# Mutations in a minibinder against a DUF7079 domain-containing protein from Bacteroidota

Target sequence: MIDHQDIEIRTPVWIALSEFYLDTELTNEDFDRIAAIFQNSGLTLKELKEIDLFEVFTFLQPNLLSIAGAWSGFEEEWLLAHCEKRYRRRKNILHRLNCKFWNIFFYWMRRNCWEQIEKRMSII

Starting minibinder sequence: SRAERARKLRLLNRFFDRYEGELERGEGYKARKIEGFLNRDPEMREYFEEIYRAWREYRRTGGSPESAERLLDAVDAWDERMNEKEREMLQ

Here is the predicted structure of the unmutated complex.
Amino acid sequence: MIDHQDIEIRTPVWIALSEFYLDTELTNEDFDRIAAIFQNSGLTLKELKEIDLFEVFTFLQPNLLSIAGAWSGFEEEWLLAHCEKRYRRRKNILHRLNCKFWNIFFYWMRRNCWEQIEKRMSII
Amino acid sequence: SRAERARKLRLLNRFFDRYEGELERGEGYKARKIEGFLNRDPEMREYFEEIYRAWREYRRTGGSPESAERLLDAVDAWDERMNEKEREMLQ
């Protein structure tokens, strides 16, 4: 019951976060659209970063590590299934430690994405 | 498989068609991403150099079967090494 509401709120957020992991440069128009999705979610910036780190990041980071990764989009059903799997593990201590360890090495690859979002959300 | 390798070769051709100019100039999105990664993980620099060398040979030969195979092998080596690093991190 509570999980259902969490997943409904997260679904557009997971899809938007996945764009940080496409092998292409996002435009200002992309960041405007993504920021609006994040604002409409009602989630705080801190919550959004935690969803990224623990529910999205380790699953999609390999796309950025490929020489020629996907650049137009991830298949939605596949994306949502893997994000939900990680959502269910989000409080597991070993999962959290693994995510934090990977993040030390790889955050720089999506740092600009977060800087662009922070600029747009700080105007509130 | 032969079908998988053919698909991978098509993806690599589209990749280089899109980014070769950036890589040659050392400027742009993909050049910044690759150089940023290689500066942080210098082991992978020789893997990337082999890919680029194999790509230039592939282009020079007009896509000969031997040069296509070497290019695919170089990219497979990069991918395999990255998978090993990911498994080591998870351990």
């Amino acid at each position: 019951m509570i999980d259902h509401q969490d997943i409904e709120i997260r679904t557009p957020v997971w899809i938007a976060l996945s764009e940080f992991y496409l092998d292409t440069e996002l435009t200002n128009e992309d960041f405007d659209r993504i920021a609006a999705i994040f604002q409409n979610s009602g989630l705080t910036l801190k919550e959004l970063k935690e969803i990224d780190l623990f529910e999205v990041f380790t699953f999609l980071q390999p796309n950025l590590l490929s020489i020629a990764g996907a650049w137009s989009g991830f298949e939605e059903e596949w994306l949502l299934a893997h994000c939900e799997k990680r959502y269910r593990r989000r409080k597991n201590i070993l999962h959290r430690l693994n995510c934090k360890f990977w993040n030390i090495f790889f955050y720089w690859m999506r740092r600009n994405c977060w800087e662009q979002i922070e600029k747009r959300m700080s105007i509130i | 498989s032969r079908a998988e390798r053919a698909r991978k070769l098509r993806l690599l051709n589209r990749f280089f068609d899109r980014y070769e100019g950036e890589l040659e100039r050392g400027e742009g999105y993909k050049a910044r991403k690759i150089e940023g990664f290689l500066n942080r993980d210098p082991e992978m620099r020789e893997y990337f150099e082999e890919i680029y060398r194999a790509w230039r040979e592939y282009r020079r030969t007009g896509g000969s079967p031997e040069s296509a195979e070497r290019l695919l092998d170089a990219v497979d080596a990069w991918d395999e090494r990255m998978n090993e690093k990911e498994r080591e991190m998870l351990q």

All structures and binding effects described here were predicted by computation, and none is an experimental finding.

## 1. Tyr29Arg, Asp79Leu and Met89Trp

This variant was predicted to lose much of the starting design's affinity, and no reliable complex was obtained. Binder Tyr29, in helix 2, had lain against target Asp23, Thr24 and Glu25 and contributed hydrogen bonds. In helix 4, Asp79 had only grazed target Ser66, whereas Met89 had rested on target Phe101, Trp102, Phe105 and Phe106. Losing the tyrosine ring or crowding that aromatic patch with a rigid tryptophan could each have been responsible. The starting design remained the incumbent.

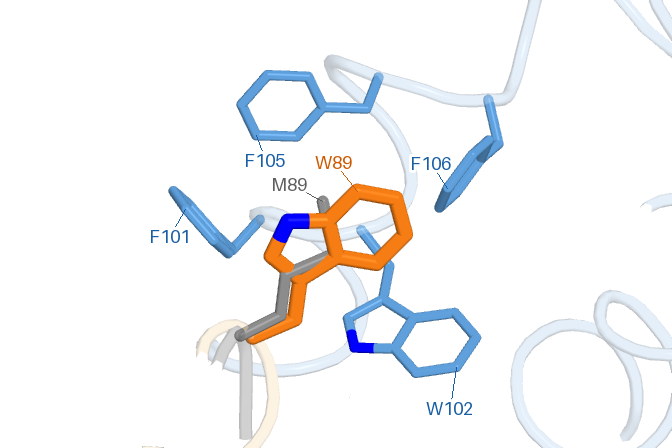
Met89Trp overlaid on the earlier pose, with the old side chain in gray, the new one in orange, and target Phe101, Trp102, Phe105 and Phe106 in blue. These views use one predicted model apiece and draw its polar contacts as dashes; a bond that most other predictions lack is treated as absent in the text.

## 2. Phe37Pro, Trp78Phe and Met82Phe

On this prediction, the three mutations would make binding far weaker, and they were discarded. All three binder residues had met target Leu65: Phe37 from helix 2, and Trp78 and Met82 from helix 4. Phe37 had also touched target Trp108, and Trp78 target Ile67. The variant could not be placed with confidence. Proline may have disrupted helix 2, and phenylalanine could not reproduce the hydrogen bond from Trp78 to the Leu65 backbone.

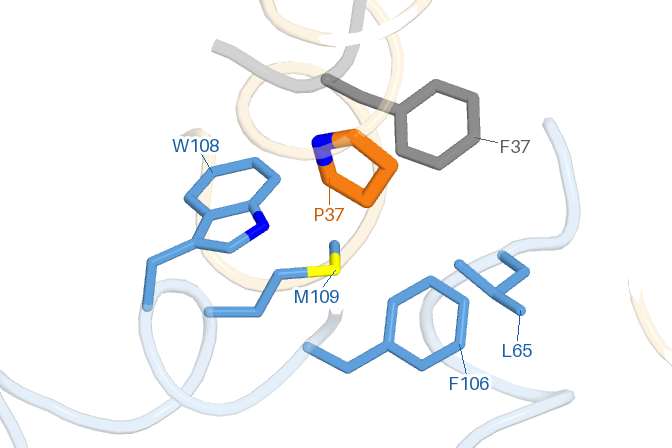
Phe37Pro overlaid on the earlier pose, near target Leu65, Phe106, Trp108 and Met109.

## 3. Arg18Glu

When Arg18Glu was introduced into helix 1, predicted affinity rose sharply, and this design became the incumbent. Binder Arg18 had hydrogen-bonded to target Thr24 and leaned on Trp71, but the glutamate made no lasting contact. Elsewhere, binder Phe16 reached target Ile67, and Lys33 gained packing on target Asp23 and a hydrogen bond to the Ser66 backbone. Binder Lys30 lost its bonds to target Asp23 and Ile67, and Tyr29 its bond to the Thr24 backbone. The benefit may have been indirect, since this exchange of contacts did not clearly explain it.

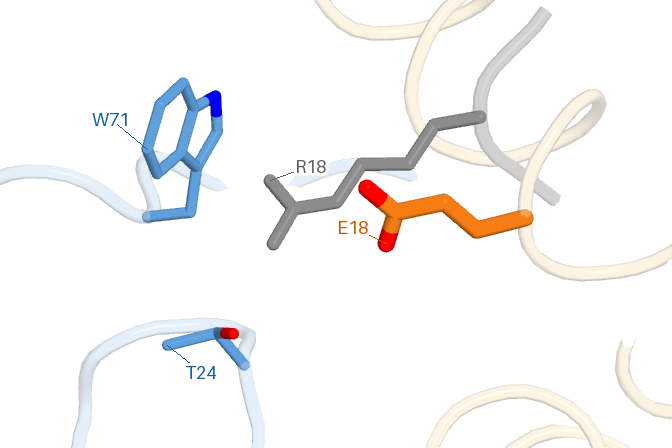
Arg18Glu beside target Thr24 and Trp71.

## 4. Lys30Tyr and Glu86Arg

After Lys30Tyr and Glu86Arg, computed affinity was higher, and both were carried forward. In helix 2, binder Lys30 had been only marginally in contact with target Asp23; the tyrosine lay against that residue and hydrogen-bonded to its backbone. In helix 4, Arg86 packed against target Leu65 and Trp102, as the glutamate had. Binder Phe16 lost contact with target Ile67. The tyrosine's contacts offered the more visible explanation, but neither mutation was tested alone.

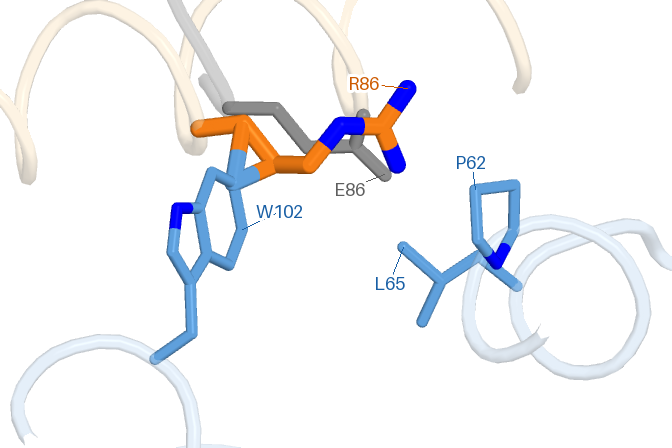
Glu86Arg with target Pro62, Leu65 and Trp102.

## 5. Glu35Gln

The Glu35Gln variant showed essentially unchanged binding in the model and was not retained. Neither side chain at this helix 2 position made steady contact with the target, which probably explained why removing the charge mattered so little.

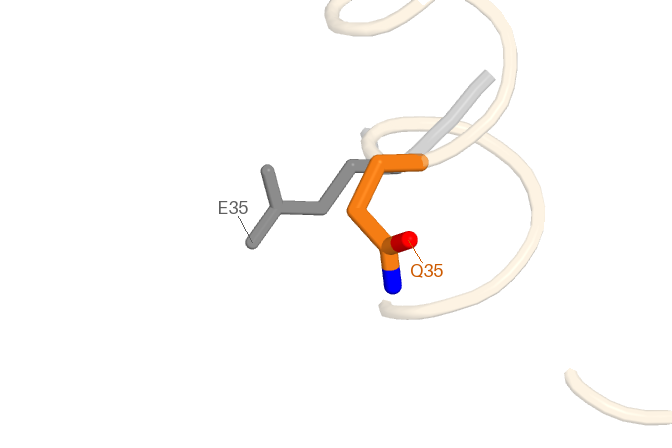
Glu35Gln, with no target residue near enough to be drawn.

## 6. Tyr29Glu

The Tyr29Glu variant was predicted to engage the target far less strongly than the incumbent did, and it was set aside. Binder Tyr29 had covered the target loop from Asp23 to Glu25 and hydrogen-bonded to Asp23. No dependable pose emerged with glutamate, which removed the ring and would have placed a negative charge beside two acidic target residues, a likely source of repulsion.

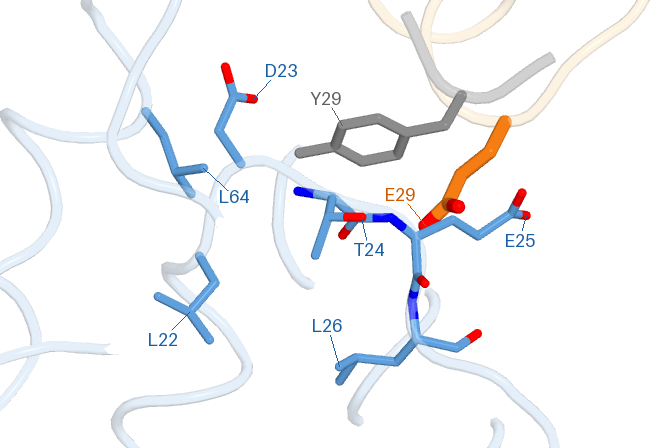
Tyr29Glu overlaid on the earlier pose, near target Asp23, Thr24 and Glu25.

## 7. Arg14Trp, Asp79Ser and Arg86Gln

This combination was expected to lose a great deal of affinity, so the incumbent stood. Binder Arg14, in helix 1, had lain on target Trp71. In helix 4, Asp79 had brushed target Ser66, and Arg86 had rested on target Leu65 and Trp102. Replacing the long, flexible arginines may have spoiled the fit at either site, but without a credible complex the cause could not be located.

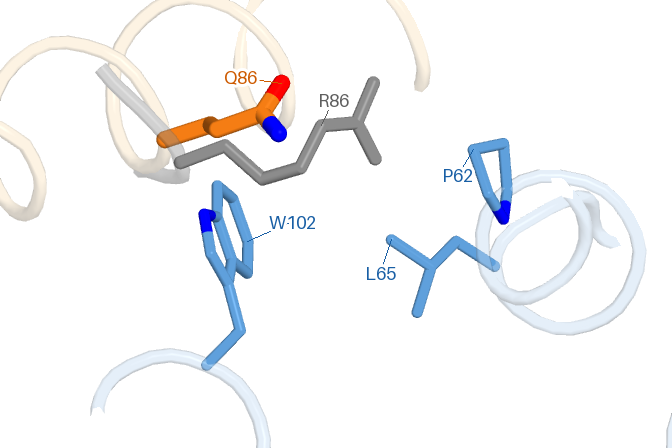
Arg86Gln overlaid on the earlier pose, near target Pro62, Leu65 and Trp102.

## 8. Leu11Val and Phe37Asn

According to the prediction, Leu11Val and Phe37Asn would weaken binding severely, and neither was kept. The variant's placement on the target was uncertain. Binder Leu11, in helix 1, had only skimmed target Ala68, Gly69 and Trp71, whereas Phe37 had sat against target Leu65, Trp108 and Met109. A small polar asparagine seemed poorly suited to that hydrophobic surface, although valine's low helix propensity may also have contributed.

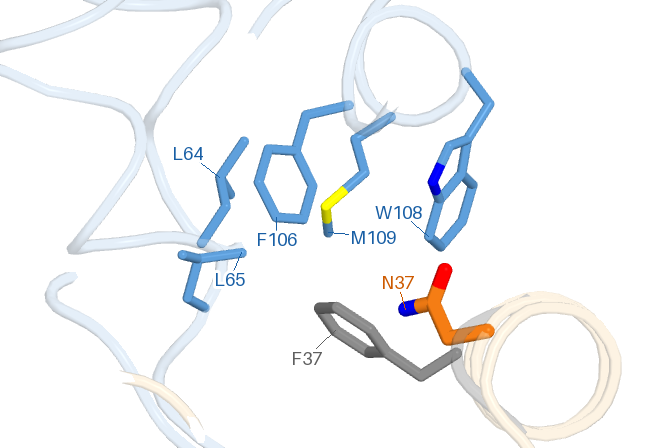
Phe37Asn overlaid on the earlier pose, near target Leu65, Trp108 and Met109.

## 9. Phe15Tyr and Tyr29Phe

With Phe15Tyr and Tyr29Phe in the binder, modelled affinity fell steeply, and the incumbent was retained. Both rings kept their partners: target Ile67 and Ala68 for position 15 in helix 1, and target Asp23 to Glu25 for position 29. However, Phe29 could not hydrogen-bond to Asp23. Binder Lys33 also lost its bond to the target Ile67 backbone and Arg86 its contact with target Leu65, while Phe16 regained Ile67. Either the hydroxyl removed near an acidic residue or the one added near nonpolar residues may have been costly.

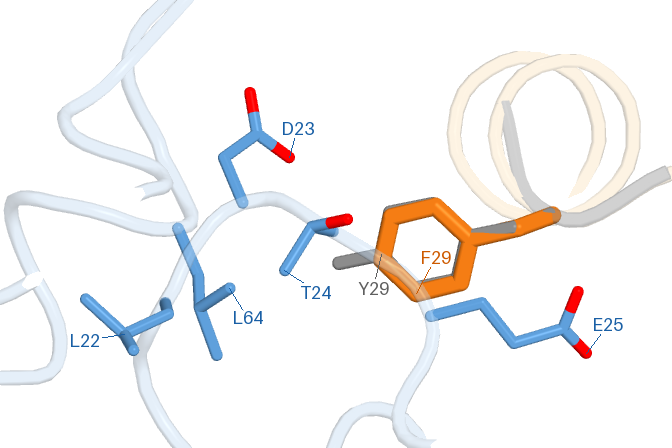
Tyr29Phe with target Asp23, Thr24 and Glu25.

## 10. Gly36Ala, Phe48Pro and Leu90Phe

After these mutations, predicted affinity was much lower, no trustworthy pose was found, and the design was dropped. Binder Gly36, in helix 2, had made only glancing contact with target Trp108, as had Leu90, in helix 4, with target Asn98 and Trp102. Phe48 had packed against target Ile67 from helix 3. Proline there was the most plausible cause, since it removed a ring and tends to break helices, although the two enlarged side chains could also have clashed.

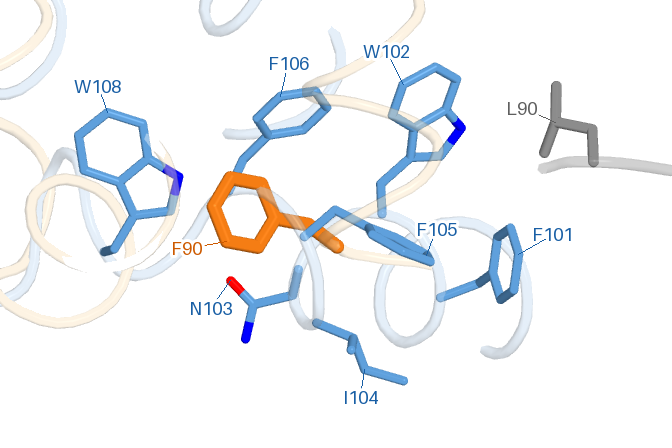
Leu90Phe overlaid on the earlier pose, near target Phe101, Trp102, Phe105 and Phe106.

## 11. Leu11Ala

The Leu11Ala variant showed about the same predicted binding as the incumbent and was not adopted. Binder Leu11 had been at the fringe of target Ala68, Gly69 and Trp71, and the alanine settled against Trp71. A large side chain therefore appeared unnecessary here.

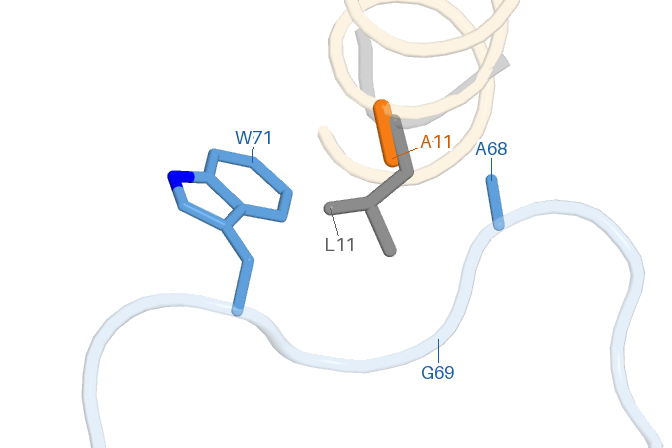
Leu11Ala with target Ala68, Gly69 and Trp71.

## 12. Gly21Asp, Met44Leu and Glu88Arg

In the model, this variant engaged the target more strongly than the incumbent did and replaced it. Binder positions 21 (helix 1) and 44 (helix 3) had no steady target contact before or after. In helix 4, Glu88 had also had none, but Arg88 lay against target Trp102, a favorable type of partner for arginine, and its backbone hydrogen-bonded to target Asn98.

Nearby, binder Arg86 gained a hydrogen bond to the target Pro62 backbone, while Met89 reached target Leu65 and bonded through its own backbone to target Thr58. Binder Lys33 lost its bond to the target Leu64 backbone. Closer seating of helix 4 may have produced the gain, although it could not be assigned to one mutation.

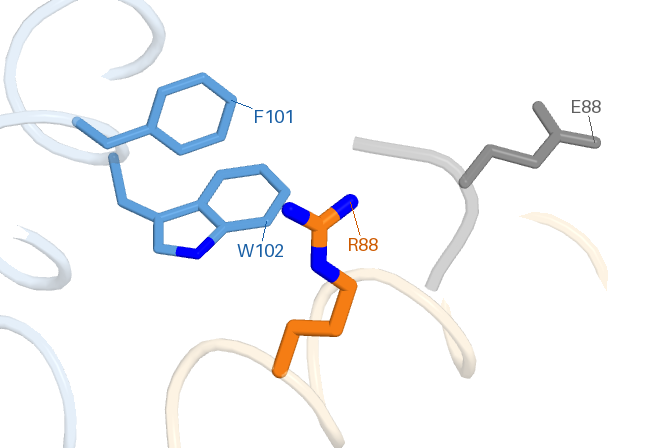
Glu88Arg near target Phe101 and Trp102, with the old binder overlaid on the new pose.

## 13. Asp79Thr and Arg86Lys

This variant was predicted to lose affinity heavily and was not carried forward. Binder Arg86 had packed against target Pro62 and Leu65 and hydrogen-bonded to Ser66 and the Pro62 backbone, while Asp79 had scarcely reached Ser66. The variant adopted a different pose, with Thr79 on target Trp108 and Lys86 against target Met109 and bonded to the Leu64 backbone. Lysine preserved the charge but may not have sustained arginine's hydrogen bonds; an effect of the threonine could not be excluded.

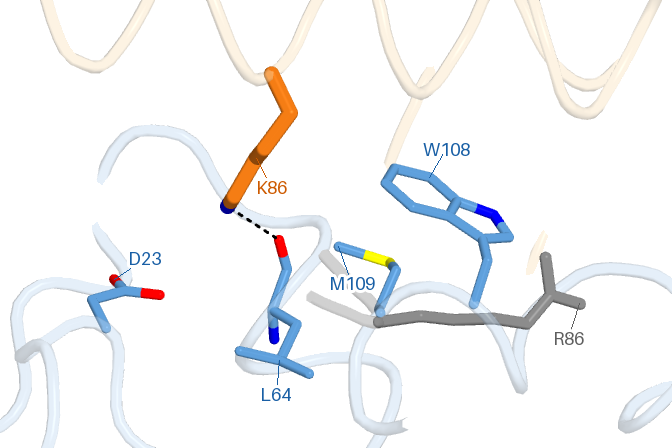
Arg86Lys near target Asp23, Leu64, Trp108 and Met109, with the old binder overlaid on the new pose.

## 14. Arg40Phe

On this prediction, Arg40Phe would make binding weaker, so the arginine stayed. Binder Arg40, in helix 2, had rested on target Trp108, whereas the phenylalanine met Phe106 instead. Helix 4 also lost contacts: binder Lys85 with target Phe106, Arg86 with the target Pro62 backbone, and Leu90 with target Phe59. The new ring may have competed for Phe106 and unsettled that helix.

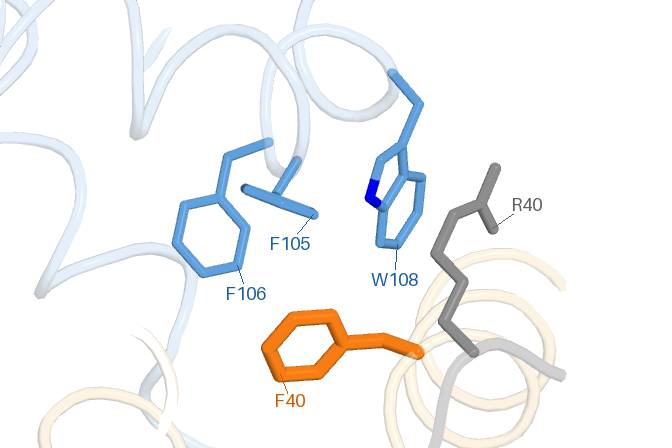
Arg40Phe with target Phe105, Phe106 and Trp108.

## 15. Lys33Arg, Phe37Leu and Asp79Ser

When these mutations were introduced, computed affinity fell, and the incumbent was kept. Binder Arg33 preserved the lysine's salt bridge to target Asp23 and its packing on Asp23 and Met109, but not its hydrogen bonds to the Ser66 and Ile67 backbone. Leu37 still touched target Trp108 and Met109 but no longer Leu65, and Ser79 lost the faint contact with Ser66. Binder Tyr29 also disengaged from target Asp23, and Leu11 from target Gly69. Although conservative, the helix 2 mutations apparently fitted less precisely; their separate effects were unresolved.

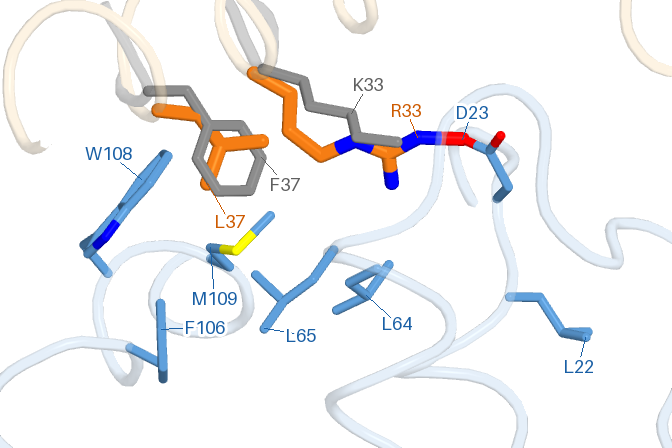
Lys33Arg and Phe37Leu with target Asp23, Leu65, Trp108 and Met109.

## 16. Arg32Phe

After Arg32Phe, predicted affinity was far lower, and the mutation was not kept. Binder Arg32, in helix 2, had formed a salt bridge with target Glu25, which an uncharged ring could not replace. No convincing complex was obtained, suggesting that this charge pair helped to position the helix.

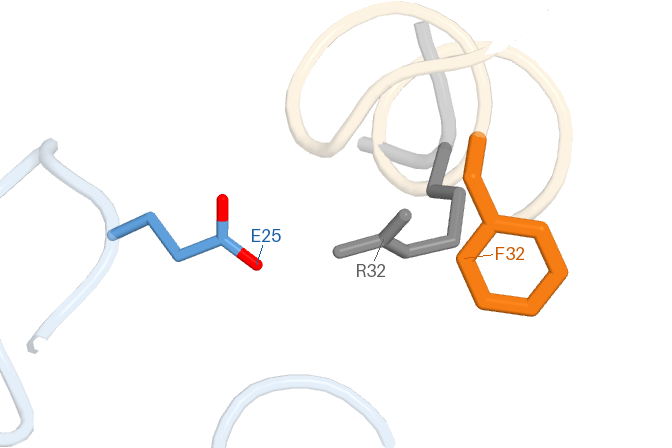
Arg32Phe overlaid on the earlier pose, near target Glu25.

## The best design and what the predictions favored

Design 12 was the best overall, with a confidently modelled interface and far stronger predicted binding than the start. It carried Arg18Glu, Gly21Asp, Lys30Tyr, Met44Leu, Glu86Arg and Glu88Arg.

Final sequence: SRAERARKLRLLNRFFDEYEDELERGEGYYARKIEGFLNRDPELREYFEEIYRAWREYRRTGGSPESAERLLDAVDAWDERMNEKRRRMLQ

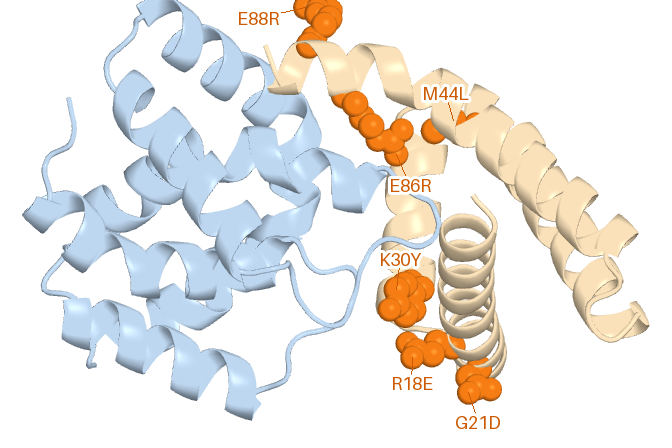
The final complex, with the target in pale blue, the binder in pale orange and the side chains that differ from the start as orange spheres.

At the target's acidic loop, Asp23 to Glu25, the predictions favored hydrogen-bonding tyrosines at binder positions 29 and 30, with Arg32 and Lys33 supplying salt bridges. In helix 1, they favored Arg14 against target Trp71 but glutamate over arginine at position 18, while position 11 tolerated alanine.

Target Leu65, Ile67 and Ala68 were best served by hydrophobic side chains: binder Phe15, Phe37, Phe48, Ile51, Trp78 and Met82. Long, flexible side chains suited the target's aromatic surface, with binder Arg40 on Trp108 and Lys85, Arg88 and Met89 around Trp102. Binder Arg86 added hydrogen bonds to target Pro62 and Ser66.

The predictions disfavored an acid at binder position 29 and phenylalanine in place of Arg32 or Arg40. Less certainly, because these mutations came in combinations, they also argued against prolines within helices, a polar residue at position 37, and even conservative replacements of the hydrogen-bonding Tyr29, Lys33, Trp78 and Arg86.